Side-chain recognition between a minibinder and a response regulator

The target was a response regulator transcription factor from Bacteroidota, possibly a single domain of it.

Target sequence: MSIKILYVEDELSLGKIVKESLQRRGFEVLLERDGANVLPLFREENPTVCVLDVMLPNKDGFEIAEEIRAINPQVPILFLTAKTQTEDLVKGFTLGGNDYIRKPFSMEELIVRIDNVLRSASHT

Starting minibinder sequence: SFLDISLKELIEVIKFLAEKGDQVAYALGFLLEERIREGESDEEIKESIFESFKDYLGEDVSEEDVVAYLQYAAEEARKQ

Predicted complex (target, then binder):
């Protein structure tokens, strides 16, 4: 069974590396670099999980999560962030984020966290 | 194939950069270990490393500058 990941990351090299690593693990990965394109892509593809870099140009990952939650309150959302201040963590939980990973992260950690949020969502 | 750095040395460069906290190097090291395990050729993997660092260093960086960077990083890694 293929899990479809919506991966939002504007940095080209990291985006391509993470996408390939996840695809080699059997995930289907939709890499989007532009925050403005995320909501249309989400509606069209109906991904199983969202992995959102918080630091994006123009529209940050928290804004994107708000838009996604407005149309799908249950899809798991995992934030990738260098932001670790208490205010940012509270904002993420308020927006319904399911987990955080601090940058720099290992791919092993990312994969485990994806599996964890998917398990939690399936046990509603 | 003007990149004279061996795959072994390139992997050491990547480990060196990852130990310094470089996110791209950290993720790339994980991916390359999988590709090696899956039996991809040294040449395919070296080309992928080169392209990854070209993307990482910037779209306008010349191929010669990427090679020079990797050669310099390999020398720095050997000092460790």
């Amino acid at each position: 069974m293929s899990i479809k990941i919506l991966y939002v990351e504007d940095e080209l090299s990291l985006g391509k590396i993470v996408k390939e690593s996840l695809q080699r693990r059997g995930f289907e990965v939709l890499l989007e670099r532009d925050g403005a394109n995320v909501l249309p892509l989400f509606r069209e593809e109906n991904p199983t999980v969202c992995v959102l870099d918080v630091m994006l140009p123009n529209k940050d990952g928290f804004e994107i999560a708000e838009e996604i939650r407005a149309i799908n309150p249950q899809v798991p959302i995992l934030f990738l962030t260098a932001k670790t201040q208490t205010e940012d963590l509270v904002k993420g939980f308020t927006l319904g984020g399911n987990d955080y990973i601090r940058k720099p992260f290992s791919m092993e950690e990312l994969i485990v966290r994806i599996d964890n949020v998917l398990r939690s969502a399936s046990h509603t | 194939s003007f990149l004279d750095i061996s795959l072994k040395e390139l992997i050491e460069v990547i480990k060196f950069l990852a130990e310094k906290g470089d996110q791209v190097a950290y993720a790339l090291g994980f991916l390359l270990e999988e590709r090696i395990r899956e039996g991809e050729s040294d040449e395919e993997i070296k080309e992928s490393i080169f392209e990854s660092f070209k993307d990482y260093l910037g779209e306008d960086v010349s191929e010669e500058d990427v090679v020079a960077y990797l050669q310099y990083a390999a020398e720095e890694a050997r000092k460790q």

All structures and effects on binding described here came from calculation rather than experiment.

The first variant combined the binder edits p.Glu38Asp and p.Gln71Tyr and was predicted to be beneficial. In helix 2, Asp38 kept the salt bridge that glutamate had made with target Arg24, using a side chain one methylene shorter. Position 71, in helix 4, had no lasting contact with the target before or after. The contacts therefore did not explain the gain. Both edits were carried forward in the working design.

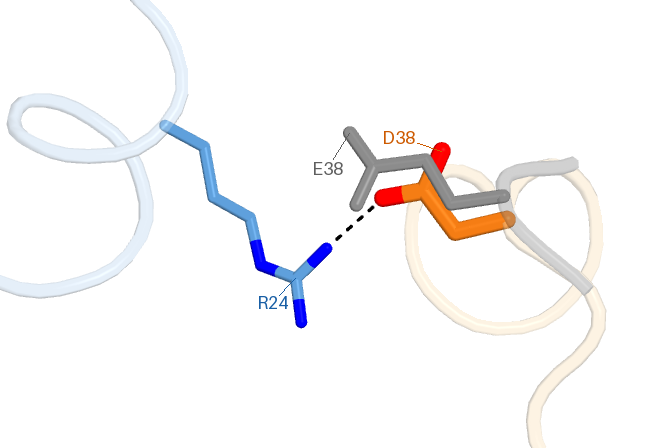
The p.Glu38Asp edit beside target Arg24, with the old side chain in gray, the new one in orange and the target residue in blue. The close-ups each come from a single predicted structure, whose polar contacts are dashed; a bond that most other predictions lack is treated as absent in the text.

With p.Phe30Thr in helix 2, predicted affinity decreased. The phenylalanine ring had rested against target Ser21, Met107, Glu108 and Ile111, whereas the small, polar threonine reached only Met107. A new hydrogen bond between binder Glu34 and target Ser21 apparently could not make up for the lost packing, and Phe30 was retained.

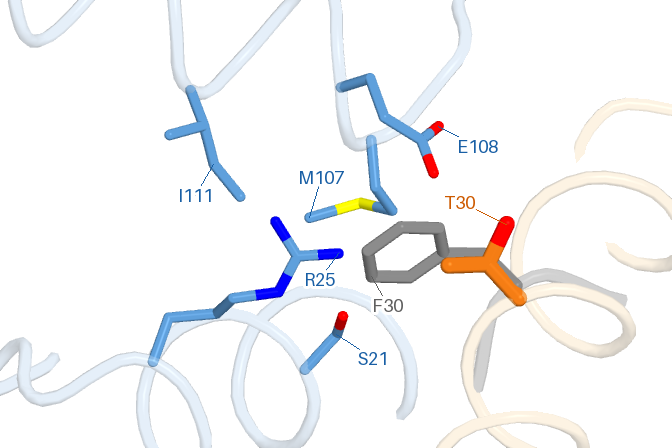
The p.Phe30Thr edit among target Ser21, Arg25, Met107, Glu108 and Ile111.

The helix 2 edit p.Gln23Thr was predicted to destabilize the complex greatly. Both side chains lay against target Leu14, Pro104 and Phe105, but only glutamine formed a hydrogen bond to the Phe105 backbone. Threonine was probably too short to place its hydroxyl where the amide had been. The working design kept Gln23.

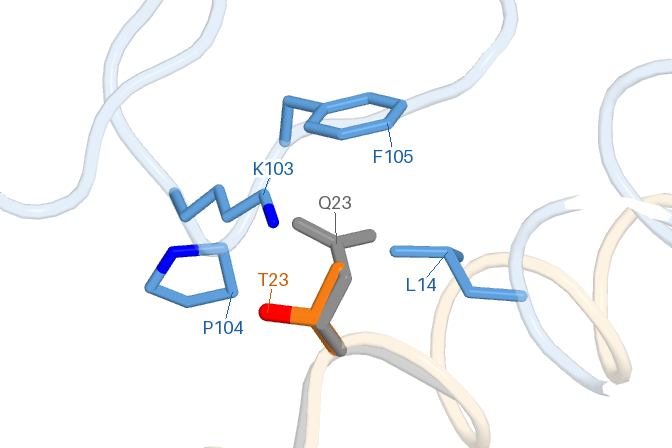
The p.Gln23Thr edit with target Leu14, Lys103, Pro104 and Phe105.

Computed binding went down with p.Ser52Asp, in helix 3. Serine had only grazed target Ser13 and Ile17, while aspartate pressed against Ile17, and binder Glu34 gained packing and a hydrogen bond with target Ser21. Holding a carboxylate against a nonpolar side chain may have cost more in lost hydration than these contacts returned. Ser52 stayed.

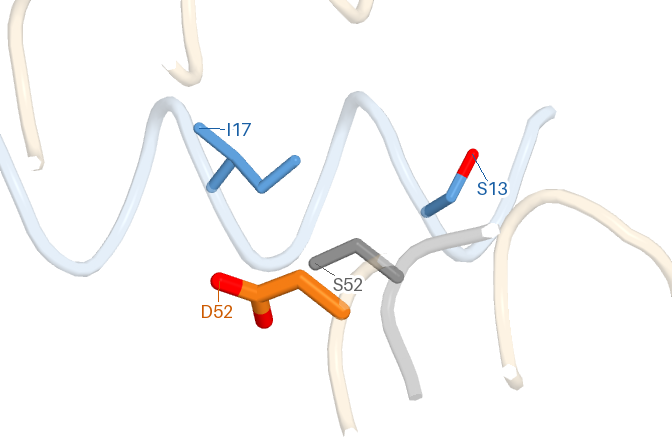
The p.Ser52Asp edit near target Ser13 and Ile17.

Together, p.Tyr26Val and p.Ala27Pro in helix 2 were predicted to be strongly deleterious. Tyr26 had covered the target loop at Pro104, Phe105 and Ser106, which valine scarcely reached. Pro27 sat more firmly than alanine on target Leu14, Ile17 and Met107, and binder Ser52 settled onto target Ile17. However, binder Gln23 lost its hydrogen bond and packing with target Phe105, and binder Val24 lost its packing with target Leu14. Proline lacks a backbone amide hydrogen and may have distorted the helix, although its effect could not be separated from that of valine. Neither edit was kept.

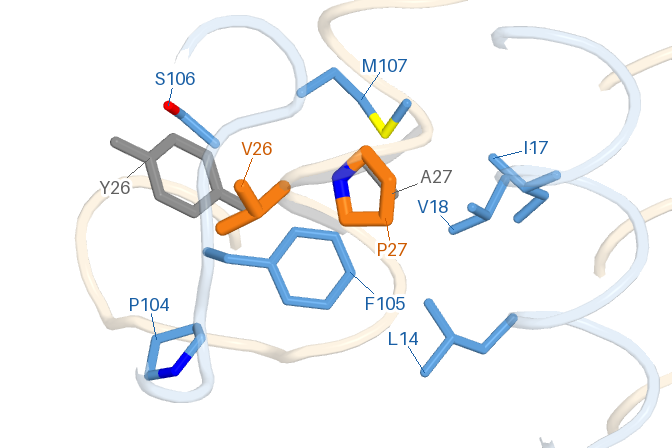
The p.Tyr26Val and p.Ala27Pro edits with target Leu14, Ile17, Val18 and Pro104 through Met107.

Predicted affinity decreased sharply with p.Phe30Tyr, p.Arg35Asp and p.Glu40Asp. No reliable binding arrangement emerged, so the new contacts were unknown. Previously, binder Phe30 had occupied the patch around target Met107, Arg35 in helix 2 had paired with target Glu20 while lying near target Arg24, and Glu40 in a binder loop had paired with that arginine. An added hydroxyl at position 30 or an acid facing target Glu20 could each have been costly. All three edits were discarded.

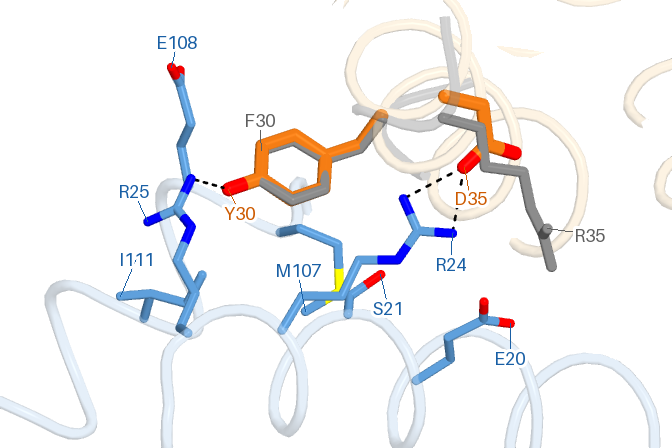
The p.Phe30Tyr and p.Arg35Asp edits with target Glu20, Ser21, Arg24, Arg25, Met107, Glu108 and Ile111.

The charge reversal p.Glu34Arg, in helix 2, was predicted to destabilize the complex severely. Glutamate had formed a salt bridge with target Arg25, and the variant could not be placed on the target with confidence. An attraction had probably become a repulsion from target Arg24 and Arg25. The working design was unchanged.

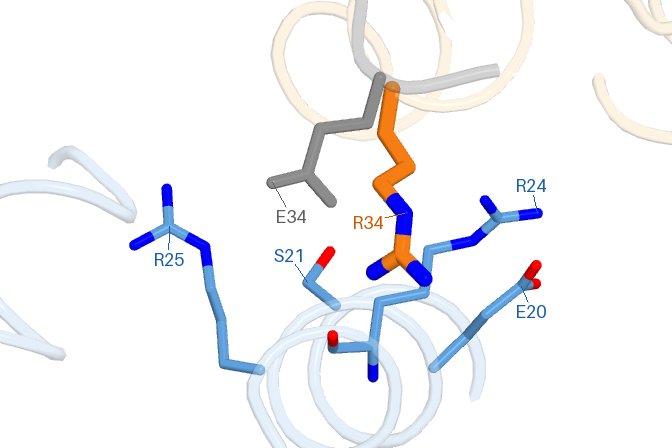
The p.Glu34Arg edit, superimposed on the working design's pose, with target Glu20, Ser21, Arg24 and Arg25.

One residue further along, p.Arg35Met increased predicted affinity. Arginine had made a salt bridge with target Glu20 but had also held its positive charge close to target Arg24. Neutral methionine gave up the bridge and lightly brushed Arg24, suggesting that relief of repulsion outweighed the lost ion pair. Binder Glu34 also gained packing and a hydrogen bond with target Ser21, though these had appeared in an unfavorable variant too. Met35 entered the working design.

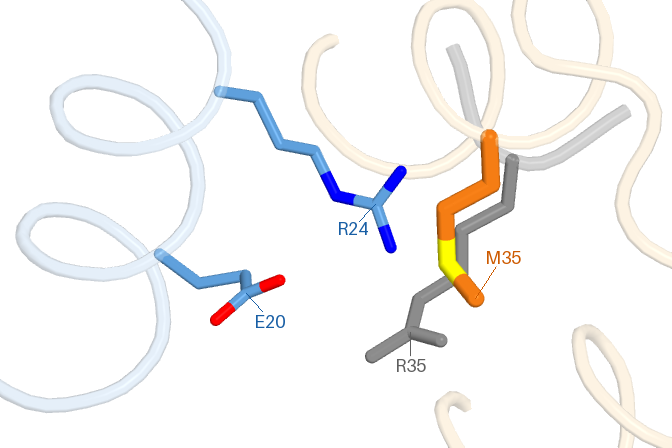
The p.Arg35Met edit near target Glu20 and Arg24.

Computed binding went down steeply when p.Ala27Met was paired with p.Asp55Trp, and the model gave no trustworthy complex. Ala27 had made glancing contact with target Leu14, Ile17, Ser21 and Met107, perhaps leaving too little room for methionine. Asp55, in helix 3, had lain against target Leu12 and Ser13 and formed a salt bridge with target Lys16, which tryptophan could not supply. Either edit might have been responsible, and both were dropped.

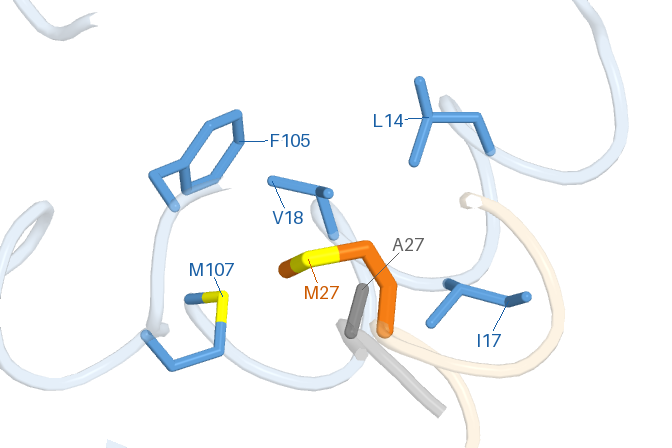
The p.Ala27Met edit among target Leu14, Ile17, Val18, Phe105 and Met107.

The combination of p.Tyr26Met, p.Glu34Asp and p.Glu40Asp was predicted to stabilize the complex. In the working design, Tyr26 had rested on target Phe105 and Ser106, and flexible methionine engaged Pro104 as well. Asp34 kept the salt bridge to target Arg25 but gave up the hydrogen bond to target Ser21 and the packing against Ser21 and Arg24. Asp40 remained paired with target Arg24. Binder Ala27, Phe30 and Met35 also gained packing against target Met107, Arg25 and Arg24, respectively. Helix 2 may have seated more closely, but no single edit could be credited. All three were adopted.

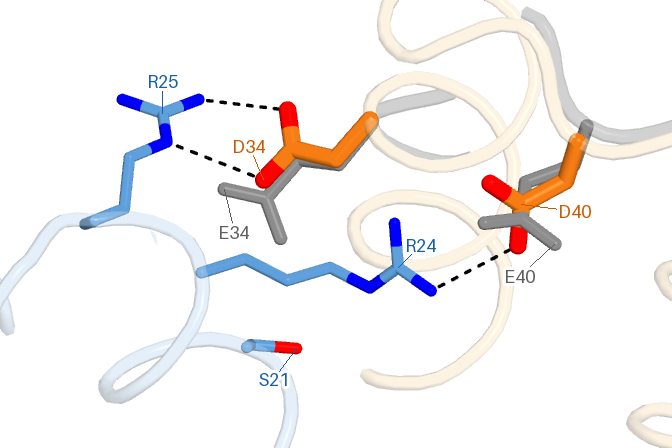
The p.Glu34Asp and p.Glu40Asp edits with target Ser21, Arg24 and Arg25.

A variant carrying p.Val24Lys and p.Val67Ala was predicted to be highly deleterious, and its position on the target was uncertain. Val24, in helix 2, had skimmed target Glu11, Ser13, Leu14 and Ile17, while Val67, in helix 4, had made no persistent target contact. A long, charged lysine may have fitted poorly near the nonpolar residues, or alanine may have weakened the binder's own fold. Both valines were retained.

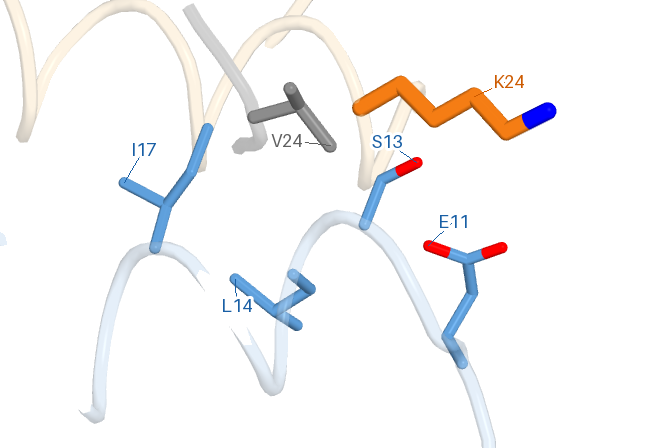
The p.Val24Lys edit near target Glu11, Ser13, Leu14 and Ile17.

Predicted affinity decreased when p.Gln23Thr was combined with p.Arg78Glu. Threonine again preserved the packing with target Leu14, Pro104 and Phe105 without the backbone hydrogen bond. Position 78, in helix 4, did not steadily engage the target with either charge, so the missing bond was the likelier cause. The variant was set aside.

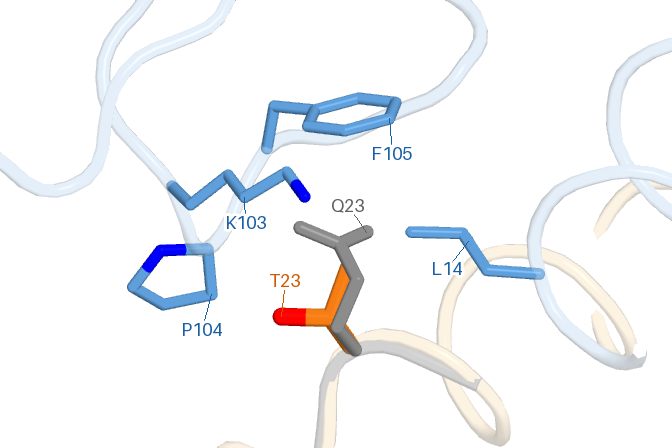
The p.Gln23Thr edit beside target Leu14 and Lys103 through Phe105.

The set p.Gln23Thr, p.Asp60Gly and p.Val66Ile was predicted to destabilize the complex. Binder positions 60, in a loop, and 66, in helix 4, made no sustained target contact in either form. Thr23 once more lacked the hydrogen bond to target Phe105, consistent with a need for the longer glutamine. None of these edits was carried forward.

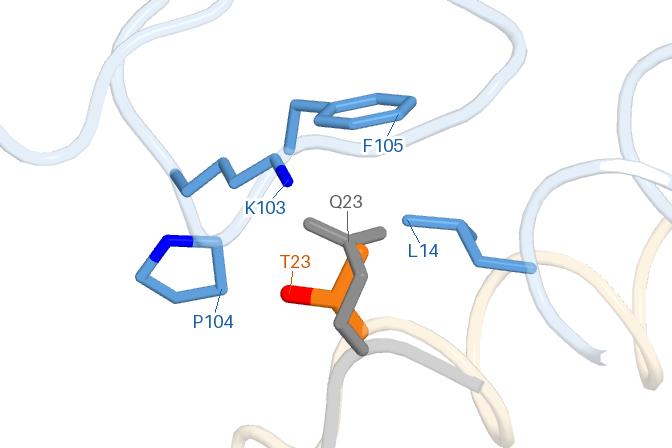
Target Leu14, Lys103, Pro104 and Phe105 around the p.Gln23Thr edit.

With p.Gln23Thr, p.Ala25Gly and p.Phe30Thr, all in helix 2, computed binding went down. The hydrogen bond to target Phe105 disappeared, and Thr30 held only target Met107, where the ring had also reached Ser21, Arg25, Glu108 and Ile111. Binder Ala27 lost its packing with target Met107, while binder Asp34 gained a hydrogen bond to target Ser21. Position 25 had no regular target partner, although glycine could have loosened the helix. The result agreed in direction with each threonine edit alone, and the working design stood.

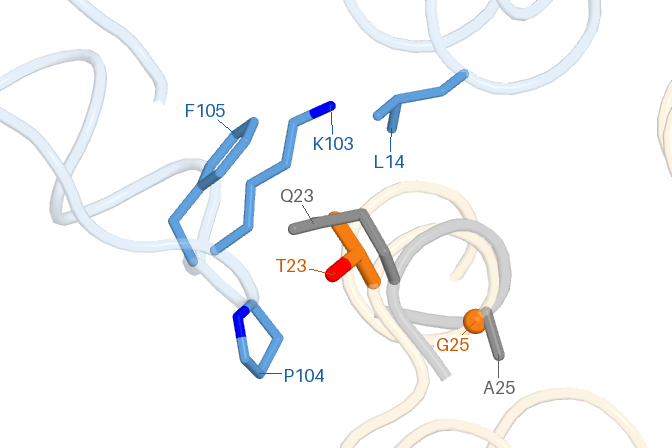
The p.Gln23Thr and p.Ala25Gly edits with target Leu14, Lys103, Pro104 and Phe105.

The edits p.Phe30Trp, p.Arg37Leu and p.Ser52Asp were jointly predicted to be deleterious. Tryptophan kept the phenylalanine's partners except target Ser21. Leu37, in helix 2, removed a positive charge near target Arg25 and made no stable contact of its own. Asp52 lay against target Ile17, as serine had, and added a backbone hydrogen bond with target Ser13. Because p.Ser52Asp had been unfavorable alone, it may have contributed here, but the effects were not separable. The variant was not kept.

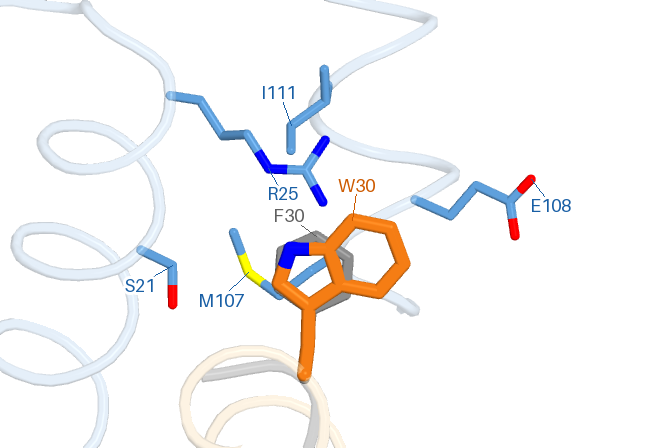
The p.Phe30Trp edit among target Ser21, Arg25, Met107, Glu108 and Ile111.

Predicted affinity decreased greatly with p.Gln23Leu, p.Asp34Phe and p.Asp38Asn, and no dependable bound structure was obtained. Leucine could not reproduce the side-chain hydrogen bond from Gln23 to target Phe105. Nor could neutral Phe34 and Asn38 replace the salt bridges to target Arg25 and Arg24, respectively. Removing these polar interactions together plausibly accounted for the result, and the edits were rejected.

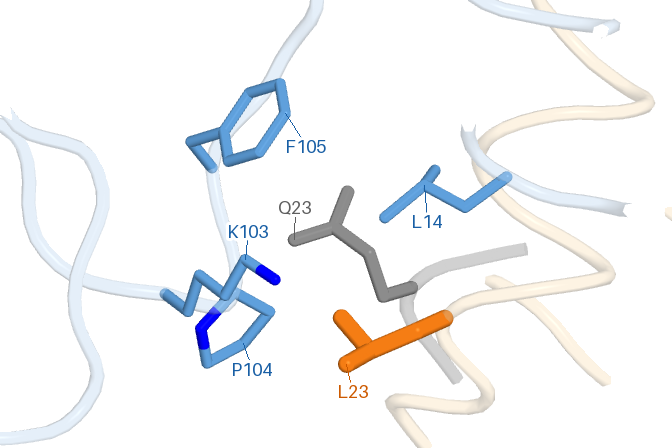
The p.Gln23Leu edit, superimposed on the working design's pose, with target Leu14, Lys103, Pro104 and Phe105.

The best design overall carried p.Tyr26Met, p.Glu34Asp, p.Arg35Met, p.Glu38Asp, p.Glu40Asp and p.Gln71Tyr. It was predicted to bind far better than the starting minibinder, and its interface was modelled with confidence.

Final sequence: SFLDISLKELIEVIKFLAEKGDQVAMALGFLLEDMIRDGDSDEEIKESIFESFKDYLGEDVSEEDVVAYLYYAAEEARKQ

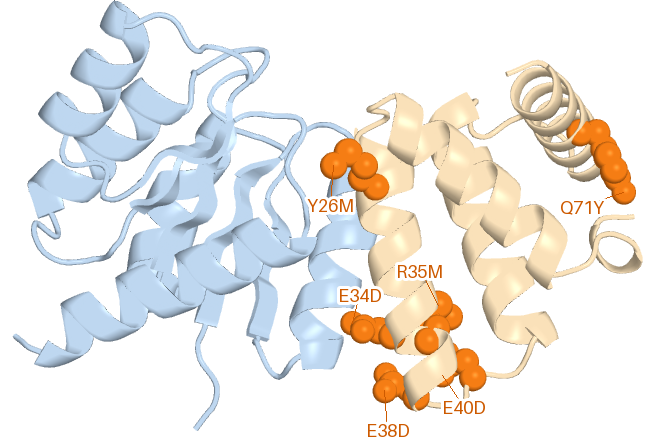
The whole final complex, with the target in pale blue, the binder in pale orange and the side chains that differ from the start as orange spheres.

The predictions favored an interface carried mainly by binder helix 2. At one end, they favored glutamine at position 23, able to hydrogen-bond to the backbone of target Phe105, and a side chain at 26 long enough to cover the same loop, such as methionine. In the middle, a small Ala27 and an aromatic Phe30 met the surface around target Met107, while binder Leu28 and Leu31, which were never varied, covered target Ile17. At the other end, acids at binder positions 34, 38 and 40 complemented target Arg24 and Arg25, with neutral methionine preferred to arginine at 35. Helix 3 added Ser52 against target Ile17 and Asp55 paired with target Lys16.

The predictions disfavored threonine at binder position 23 or 30, arginine at 34 and aspartate at 52. Proline or methionine at 27, lysine at 24 and tryptophan at 55 also warranted caution, although each was seen only alongside other edits. Overall, the favored binder preserved the backbone hydrogen bond, kept the nonpolar patch covered and met the target's two arginines with mostly acidic or neutral side chains.